Biochemist: What is the target, and where does the binder sit?

Structural biologist: It is a NUDIX hydrolase, possibly just one domain. A 70-residue minibinder lays two helices across a site made mostly of loops and strands. All structures and binding effects here are inferred by computation, not observed.

Biochemist: The target sequence is: MARSPRTPDPGRRPIPAAIAVVIRAQHVLLVRRANPPDAGRWGFPGGKIDFGESIEQAAQRELLEETGVRGEARQVFTAVDAFDHALSGELRQHFLLVAVLCRYLGGEPAGGDDALDAQWFPLDALDASDLALSHDVARVAREGARLARTPGAITPGGSRPP

The starting binder is: MIKLTEEERYQLFEYLFNQFLDDYLKKNGISLKDLLLSMKDIKEKKGVSREFFREFDAYAKRVIAEVESQ

The two are predicted to dock like this:
């Protein structure tokens, strides 16, 4: 029995969140986070899913709020855990991040809401060991890019990467 | 030759960022909330720039590399 009677507290459940993965001209849209988890790192635009809101609606809403970019949710394709620990080692928060591939519809990225900045990053410049990136960013971005190329398709868009 | 674990590097990076941002906010007499609100209007940004963040990133990576080279 691997499960132990550790603090089953209904108020301490994982927090469901959606992240928007937007691929455009071999670039991915990332935001610089101001708040935990991963304060000070580049990660996907996203946030908590509101009660009654679908995953797709949350991804589209957060994308617009944090970056000014409009996107159309196309596909939920993965989920990752984000753990926020205090310096003491205590787990403060646990996010369940559901990744939604979104098609770029328009807008120029600018920081907003909880994001200090928003930029397009070349996919080939994402380094999994880069301390300025949140965990899993390179892997999730590349998986999203592969899916955006579904059977011979090229992700549509203007060719104006930042 | 001390090698930080990936988690230790992430924690140190975040610690350095929080100190760096806190110093900036104090020096400018603004709150984080005020800064985030100002970034919604590009004309009203409070001087935090992409160069500022690039300088932080370079600084933090140097500190971590120095720790690991000792």
């Amino acid at each position: 029995m691997a499960r132990s009677p550790r603090t089953p507290d209904p108020g301490r459940r994982p927090i469901p969140a959606a992240i928007a993965v937007v691929i455009r001209a071999q670039h991915v849209l990332l935001v610089r986070r101001a708040n935990p988890p991963d304060a000070g790192r580049w990660g996907f635009p996203g946030g908590k899913i509101d009660f009654g809101e679908s995953i797709e609606q949350a991804a589209q809403r957060e994308l617009l709020e944090e970056t000014g970019v409009r996107g159309e949710a196309r596909q939920v394709f993965t989920a990752v855990d984000a753990f926020d620990h205090a310096l003491s080692g205590e787990l403060r928060q646990h996010f369940l991040l559901v990744a939604v591939l979104c098609r770029y519809l328009g807008g120029e990225p600018a920081g907003g809401d909880d994001a200090l900045d928003a930029q397009w990053f070349p996919l080939d410049a994402l380094d999994a060991s880069d301390l300025a990136l949140s965990h899993d960013v390179a892997r999730v971005a590349r998986e999203g890019a592969r899916l955006a190329r579904t059977p011979g398709a090229i992700t549509p868009g203007g060719s104006r990467p930042p | 030759m001390i090698k930080l674990t990936e988690e230790e590097r992430y924690q140190l990076f975040e610690y350095l960022f929080n100190q760096f941002l806190d110093d900036y906010l104090k020096k400018n007499g603004i709150s984080l909330k005020d800064l985030l609100l100002s970034m919604k209007d590009i004309k009203e940004k409070k001087g935090v720039s992409r160069e500022f963040f690039r300088e932080f990133d370079a600084y933090a990576k140097r500190v971590i590399a120095e720790v690991e080279s000792q």

In what direction, if any, would p.Phe13His, p.Lys46Arg and p.Phe53Gln move binding?

Structural biologist: Sharply upward, by prediction, making this the working design. Binder Phe53 only rests against target Arg32 and Leu116; Gln53 also hydrogen-bonds to target Arg32 and Asp117, plausibly suiting that charged pair better. His13 trades target Leu131 for Gly40, and Arg46 makes no lasting contact. Binder Tyr10 and Glu14 gain hydrogen bonds to target Asp38. No single change can take the credit.

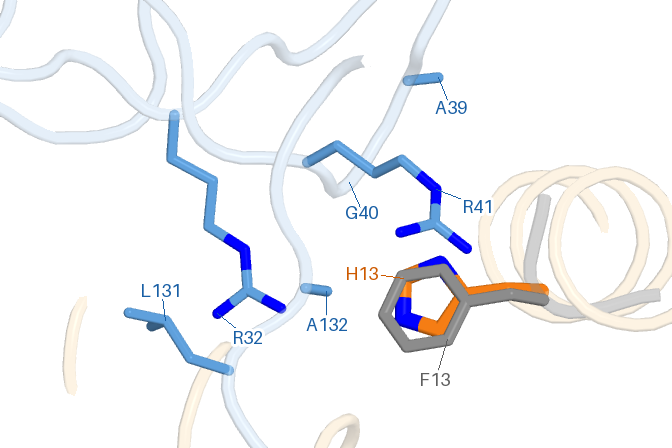
The p.Phe13His change, old side chain gray and new orange, with target Gly40, Arg41, Leu131 and Ala132 in blue. Dashes in these pictures mark polar contacts in a single prediction; the description keeps to bonds found in a majority of the models.

Biochemist: Would adding p.Glu7Gln, p.Ile42Trp and p.Glu55Lys make binding weaker or stronger?

Structural biologist: Much stronger, the prediction says, so all three stay. The broad Trp42 ring reaches beyond target Ala110 to Gly111 and Asp117, perhaps burying more surface. Gln7 gives up a hydrogen bond to target His135, whose backbone now bonds to binder Tyr10. Lys55 has no stable target partner.

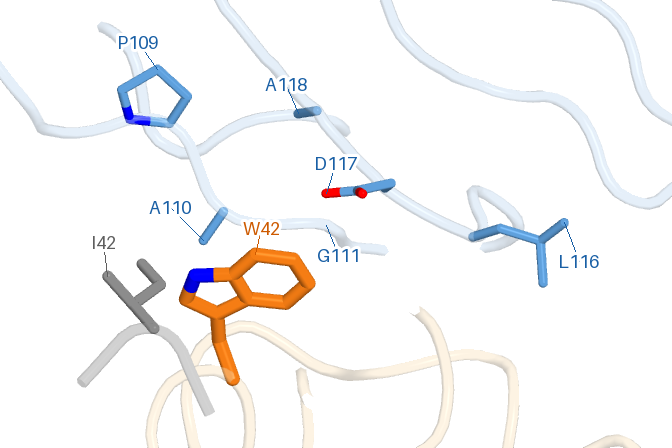
The p.Ile42Trp change near target Ala110, Gly111 and Asp117, with the old binder overlaid on the new pose.

Biochemist: Suppose I say p.Tyr10Arg with p.Gln53Leu impairs recognition. True?

Structural biologist: True as modelled, so neither is kept. Arg10 forms a salt bridge with target Asp38 but loses the ring's packing against Arg41 and Ser134. Leucine at 53 cannot supply glutamine's hydrogen bonds.

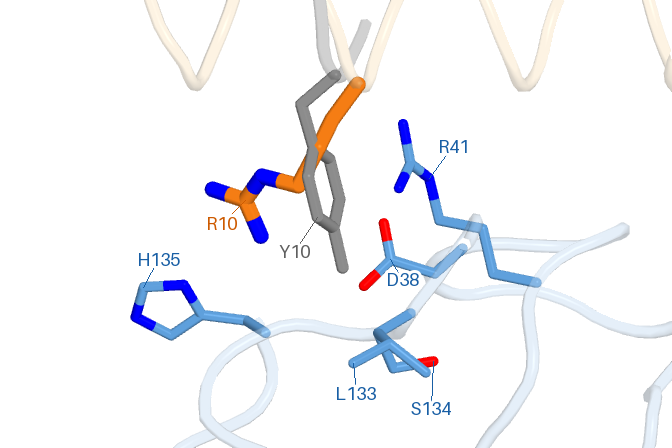
The p.Tyr10Arg change near target Asp38, Arg41 and His135.

Biochemist: Is a design with p.Tyr10Leu and p.Phe17Ala likely to gain or lose affinity?

Structural biologist: It is expected to lose heavily, and has no reliable placement. Leucine lacks Tyr10's hydroxyl, and alanine removes the ring covering target Ala34, Ala39, Gly40 and Leu116. Either loss could matter.

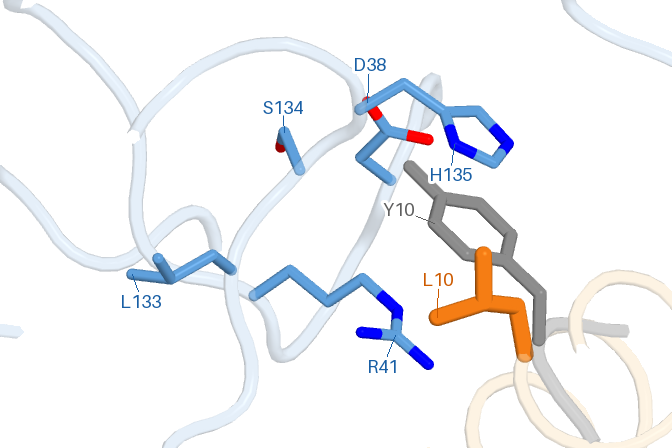
The p.Tyr10Leu change overlaid on the earlier pose, near target Asp38, Arg41 and His135.

Biochemist: What happens to binding with p.Trp42Asn, p.Phe52His and p.Asp57Gln?

Structural biologist: Predicted binding drops steeply, and the new contacts are uncertain. The changes shrink binder Trp42, put a polar ring where Phe52 meets target Leu116, and remove the charge that pairs with target Arg32.

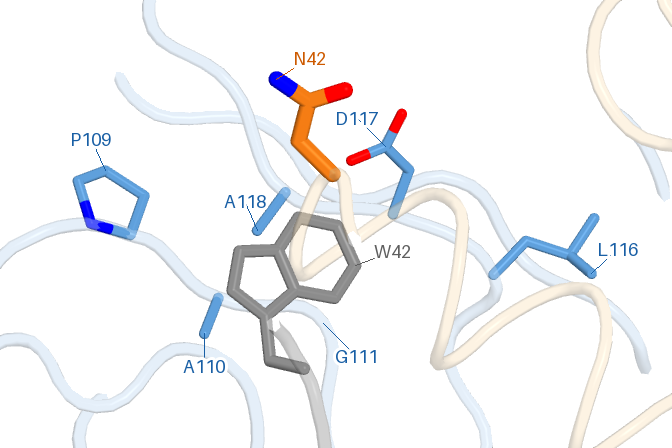
The p.Trp42Asn change overlaid on the earlier pose, near target Ala110, Gly111 and Asp117.

Biochemist: Which way would p.Leu21Met, p.Phe52Tyr and p.Asp57His move binding?

Structural biologist: Far downward in the model, with no dependable pose. Binder Leu21 only grazes target Ala34, so I suspect the missing acid opposite target Arg32, or the added hydroxyl beside Leu116.

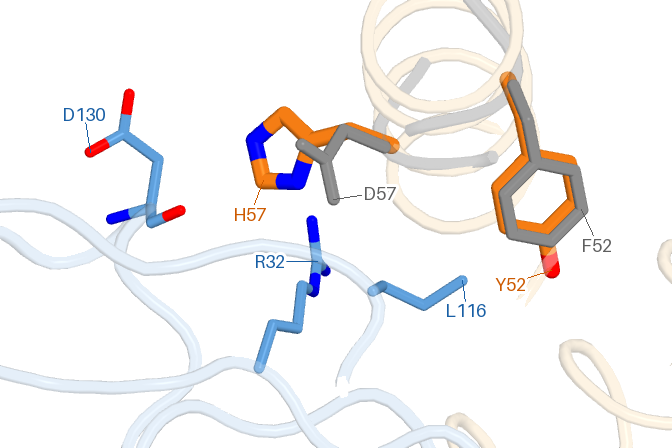
The p.Asp57His and p.Phe52Tyr changes overlaid on the earlier pose, near target Arg32, Leu116 and Asp130.

Biochemist: Would a design with p.Tyr10Ser and p.Trp42Met bind more weakly or more strongly?

Structural biologist: Far more weakly, by prediction. Ser10 merely brushes target Arg41, Met42 holds no regular contact, and binder Glu14 loses its bond to target Ala39. Serine keeps a hydroxyl but apparently lacks tyrosine's reach.

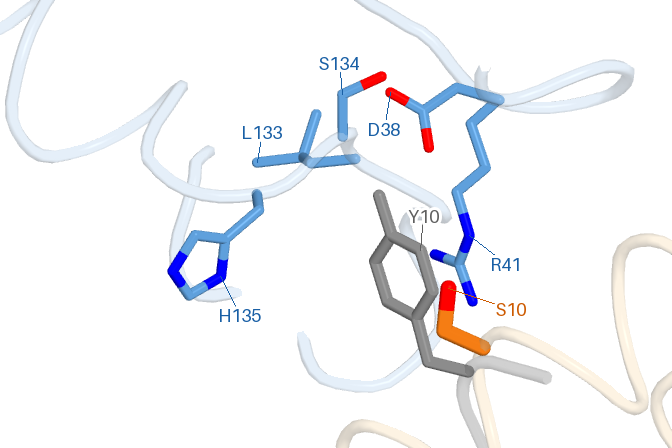
The p.Tyr10Ser change near target Asp38, Arg41 and His135.

Biochemist: Together, p.Tyr10His, p.Met39Ala and p.Arg50Leu would impair recognition. True?

Structural biologist: True, as computed. His10 still lies against target Arg41 and His135 but without tyrosine's hydrogen bonds, and Leu50 forfeits the salt bridge to target Asp117. Ala39 gains a backbone hydrogen bond with target Gly111, seemingly too little to compensate.

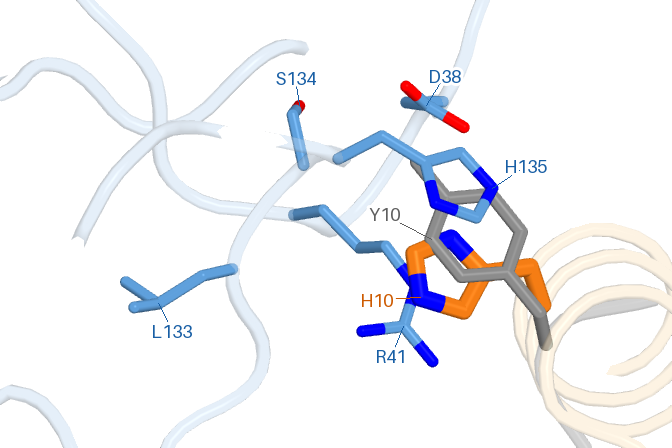
The p.Tyr10His change near target Asp38, Arg41 and His135.

Biochemist: Assess p.Leu37Ile with p.Gln53Asn: affinity gained or lost?

Structural biologist: A large loss is predicted. Asn53 still bonds to target Arg32 and Asp117, and Ile37 gives up only glancing contacts. Binder Glu14 does lose its bond to target Asp38, so the shorter amide may shift the binder, but the contacts don't explain so large a drop.

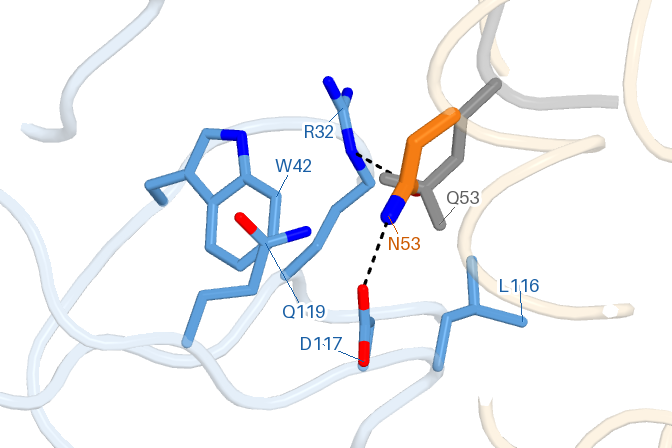
The p.Gln53Asn change near target Arg32, Leu116 and Asp117.

Biochemist: What becomes of binding with p.Arg50Gly and p.Phe56Tyr?

Structural biologist: It is expected to fall sharply, and no trustworthy pose emerges. Glycine removes the salt bridge to target Asp117 and may loosen the helix. Binder Phe56 only skims target Arg32 and Gly40, so its share is unclear.

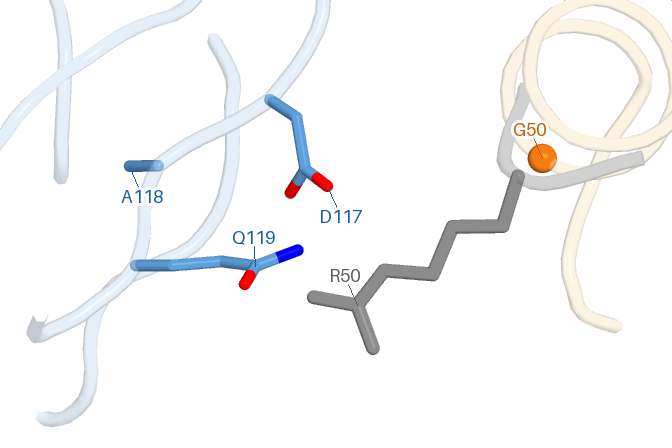
The p.Arg50Gly change near target Asp117, Ala118 and Gln119.

Biochemist: In what direction would p.Leu36Glu, p.Leu37Ile and p.Phe52Asp take binding?

Structural biologist: Steeply downward as modelled, with the placement unresolved. Binder Leu36 and Phe52 both touch target Leu116. Acids probably fare poorly against that hydrophobic side chain, especially with target Asp114 and Asp117 nearby.

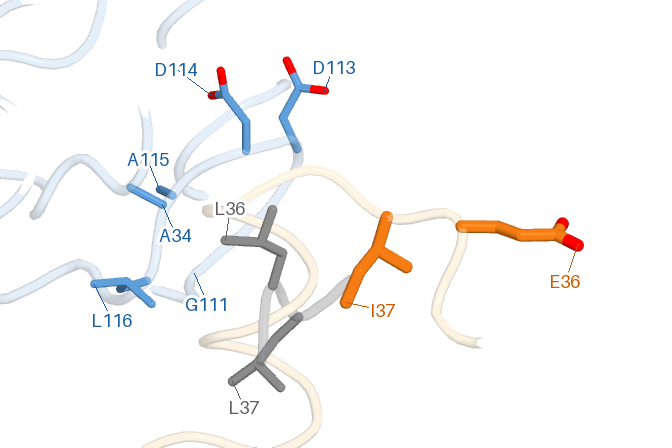
The p.Leu36Glu and p.Leu37Ile changes overlaid on the earlier pose, near target Ala34, Asp114 and Leu116.

Biochemist: Weaker or stronger with p.Tyr10Asp and p.Glu14Leu?

Structural biologist: Much weaker, by prediction. Asp10 makes a salt bridge with target Arg41 and a hydrogen bond to His135, but the ring's packing is gone. Leu14 cannot hydrogen-bond to the backbone of target Asp38 and Ala39. The new charge pair apparently cannot cover those losses.

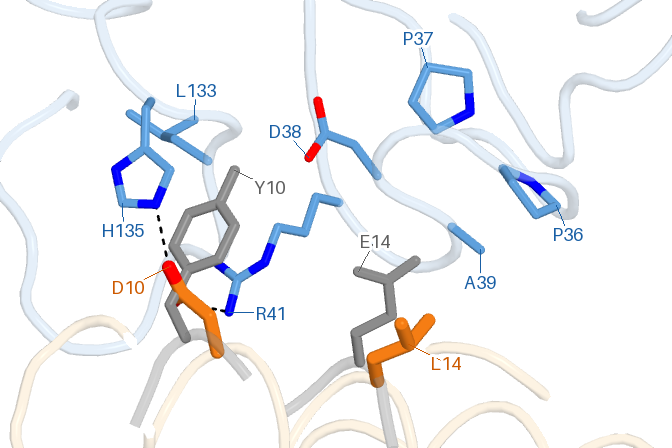
The p.Tyr10Asp and p.Glu14Leu changes near target Asp38, Ala39, Arg41 and His135.

Biochemist: Suppose I say p.Leu36Met with p.Ser49Ile impairs recognition. True?

Structural biologist: Not true; predicted recognition improves, and both join the working design. Ile49 exchanges serine's hydrogen bond to the target Leu116 backbone for packing against Leu116 and Asp117. Met36 keeps target Leu116 and trades Ala34 and Asp114 for Ala115. Better hydrophobic cover around Leu116 may be the reason.

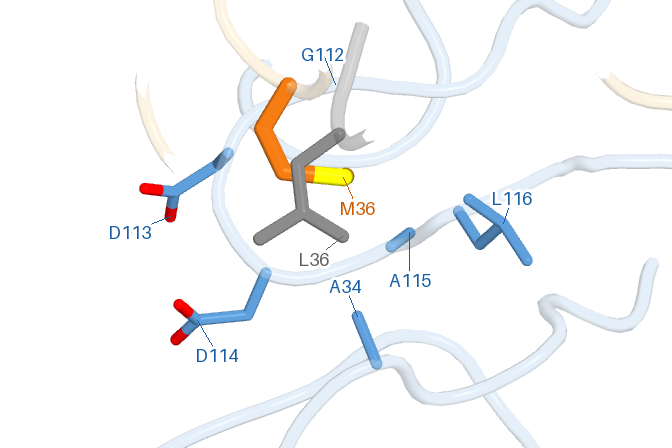
The p.Leu36Met change near target Ala34, Asp114, Ala115 and Leu116.

Biochemist: Would p.Tyr10Leu with p.Asp57Trp gain or lose affinity?

Structural biologist: The computed loss is large, with no credible pose. Neither side chain can reproduce the old polar links, Tyr10's to target Asp38 and Asp57's to target Arg32.

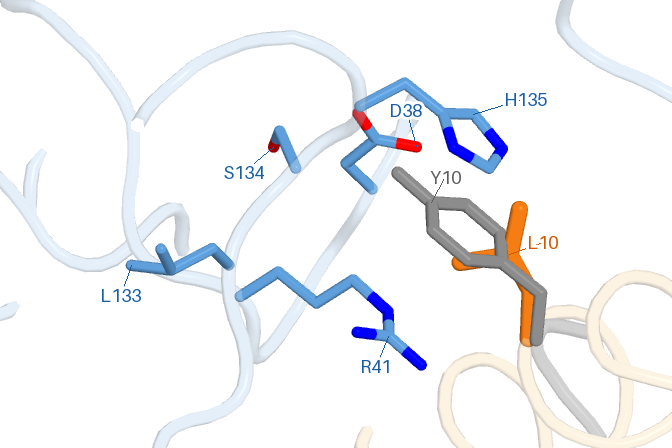
The p.Tyr10Leu change overlaid on the earlier pose, near target Asp38, Arg41 and His135.

Biochemist: What happens with p.Tyr10Lys, p.Met39Gly and p.Arg50His?

Structural biologist: Modelled binding goes down. Lys10 pairs with target Asp38 but loses His135, and Gly39 abandons target Ala110 and Gly112. His50 offers target Asp117 a hydrogen bond in place of a salt bridge.

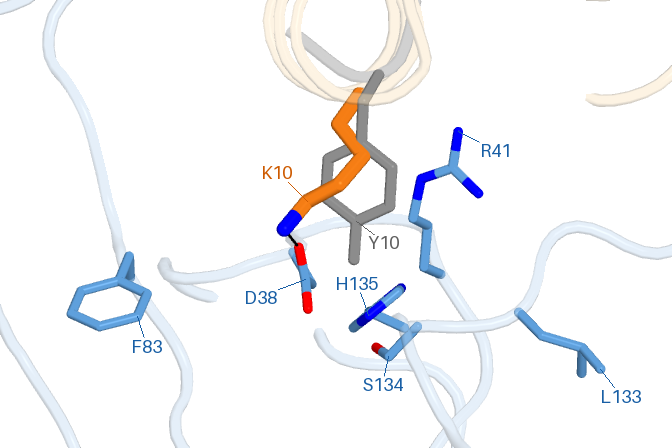
The p.Tyr10Lys change near target Asp38, Arg41 and His135.

Biochemist: Which way would p.Gln7Met and p.Asp57Pro move binding?

Structural biologist: Far downward, by prediction, leaving the pose uncertain. Binder Gln7 hardly reaches target His85, so proline is the likelier cause: it removes the bridge to target Arg32 and tends to break helices.

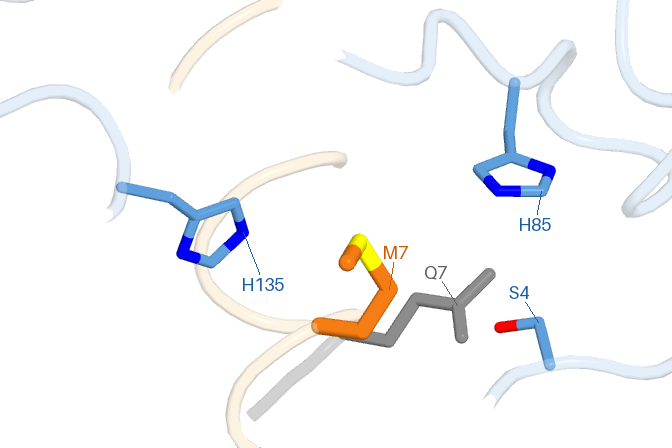
The p.Gln7Met change overlaid on the earlier pose, near target Ser4, His85 and His135.

Biochemist: Would p.Gln7Gly, p.Tyr10Pro and p.Phe17Asn make binding weaker or stronger?

Structural biologist: Much weaker is the expectation, with no settled placement. Two aromatic rings leave the interface, and glycine and proline may destabilize the binder's first helix.

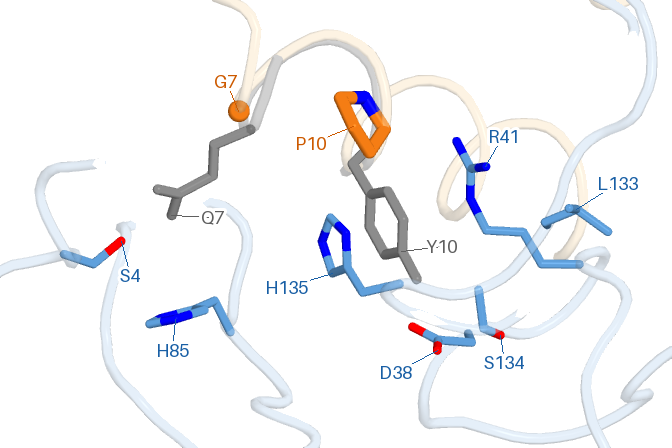
The p.Tyr10Pro and p.Gln7Gly changes overlaid on the earlier pose, near target Asp38, Arg41, His85 and His135.

Biochemist: Which design is best overall?

Structural biologist: The one carrying p.Glu7Gln, p.Phe13His, p.Leu36Met, p.Ile42Trp, p.Lys46Arg, p.Ser49Ile, p.Phe53Gln and p.Glu55Lys. It is predicted to bind far better than the start, with a confidently modelled interface.

Its sequence is: MIKLTEQERYQLHEYLFNQFLDDYLKKNGISLKDLMLSMKDWKEKRGVIREFQRKFDAYAKRVIAEVESQ

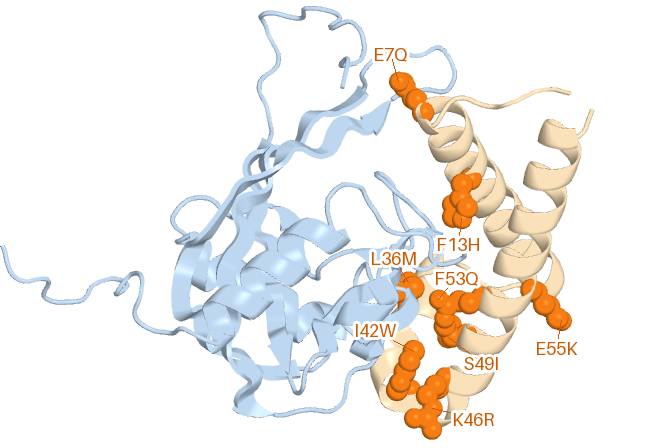
The whole final complex, target pale blue and binder pale orange, with side chains that differ from the start as orange spheres.

Biochemist: So what does this target want from a binder?

Structural biologist: The changes come in groups, so individual roles are inferred. On the first helix, the predictions favor Tyr10, which combines packing with hydrogen bonds to target Asp38 and His135. They also favor Glu14 bonding to the backbone of target Asp38 and Ala39, and aromatic Phe17 covering that loop.

On the second helix, they favor hydrophobic Met36, Ile49 and Phe52 around target Leu116, and a broad Trp42 over target Ala110 and Gly111. Target charges want partners: binder Arg50 for Asp117, binder Asp57 for Arg32, and Gln53 spanning both. The predictions argue against replacing Tyr10, shortening Gln53, breaking either salt bridge, putting acids beside target Leu116, or introducing glycine or proline into the helices.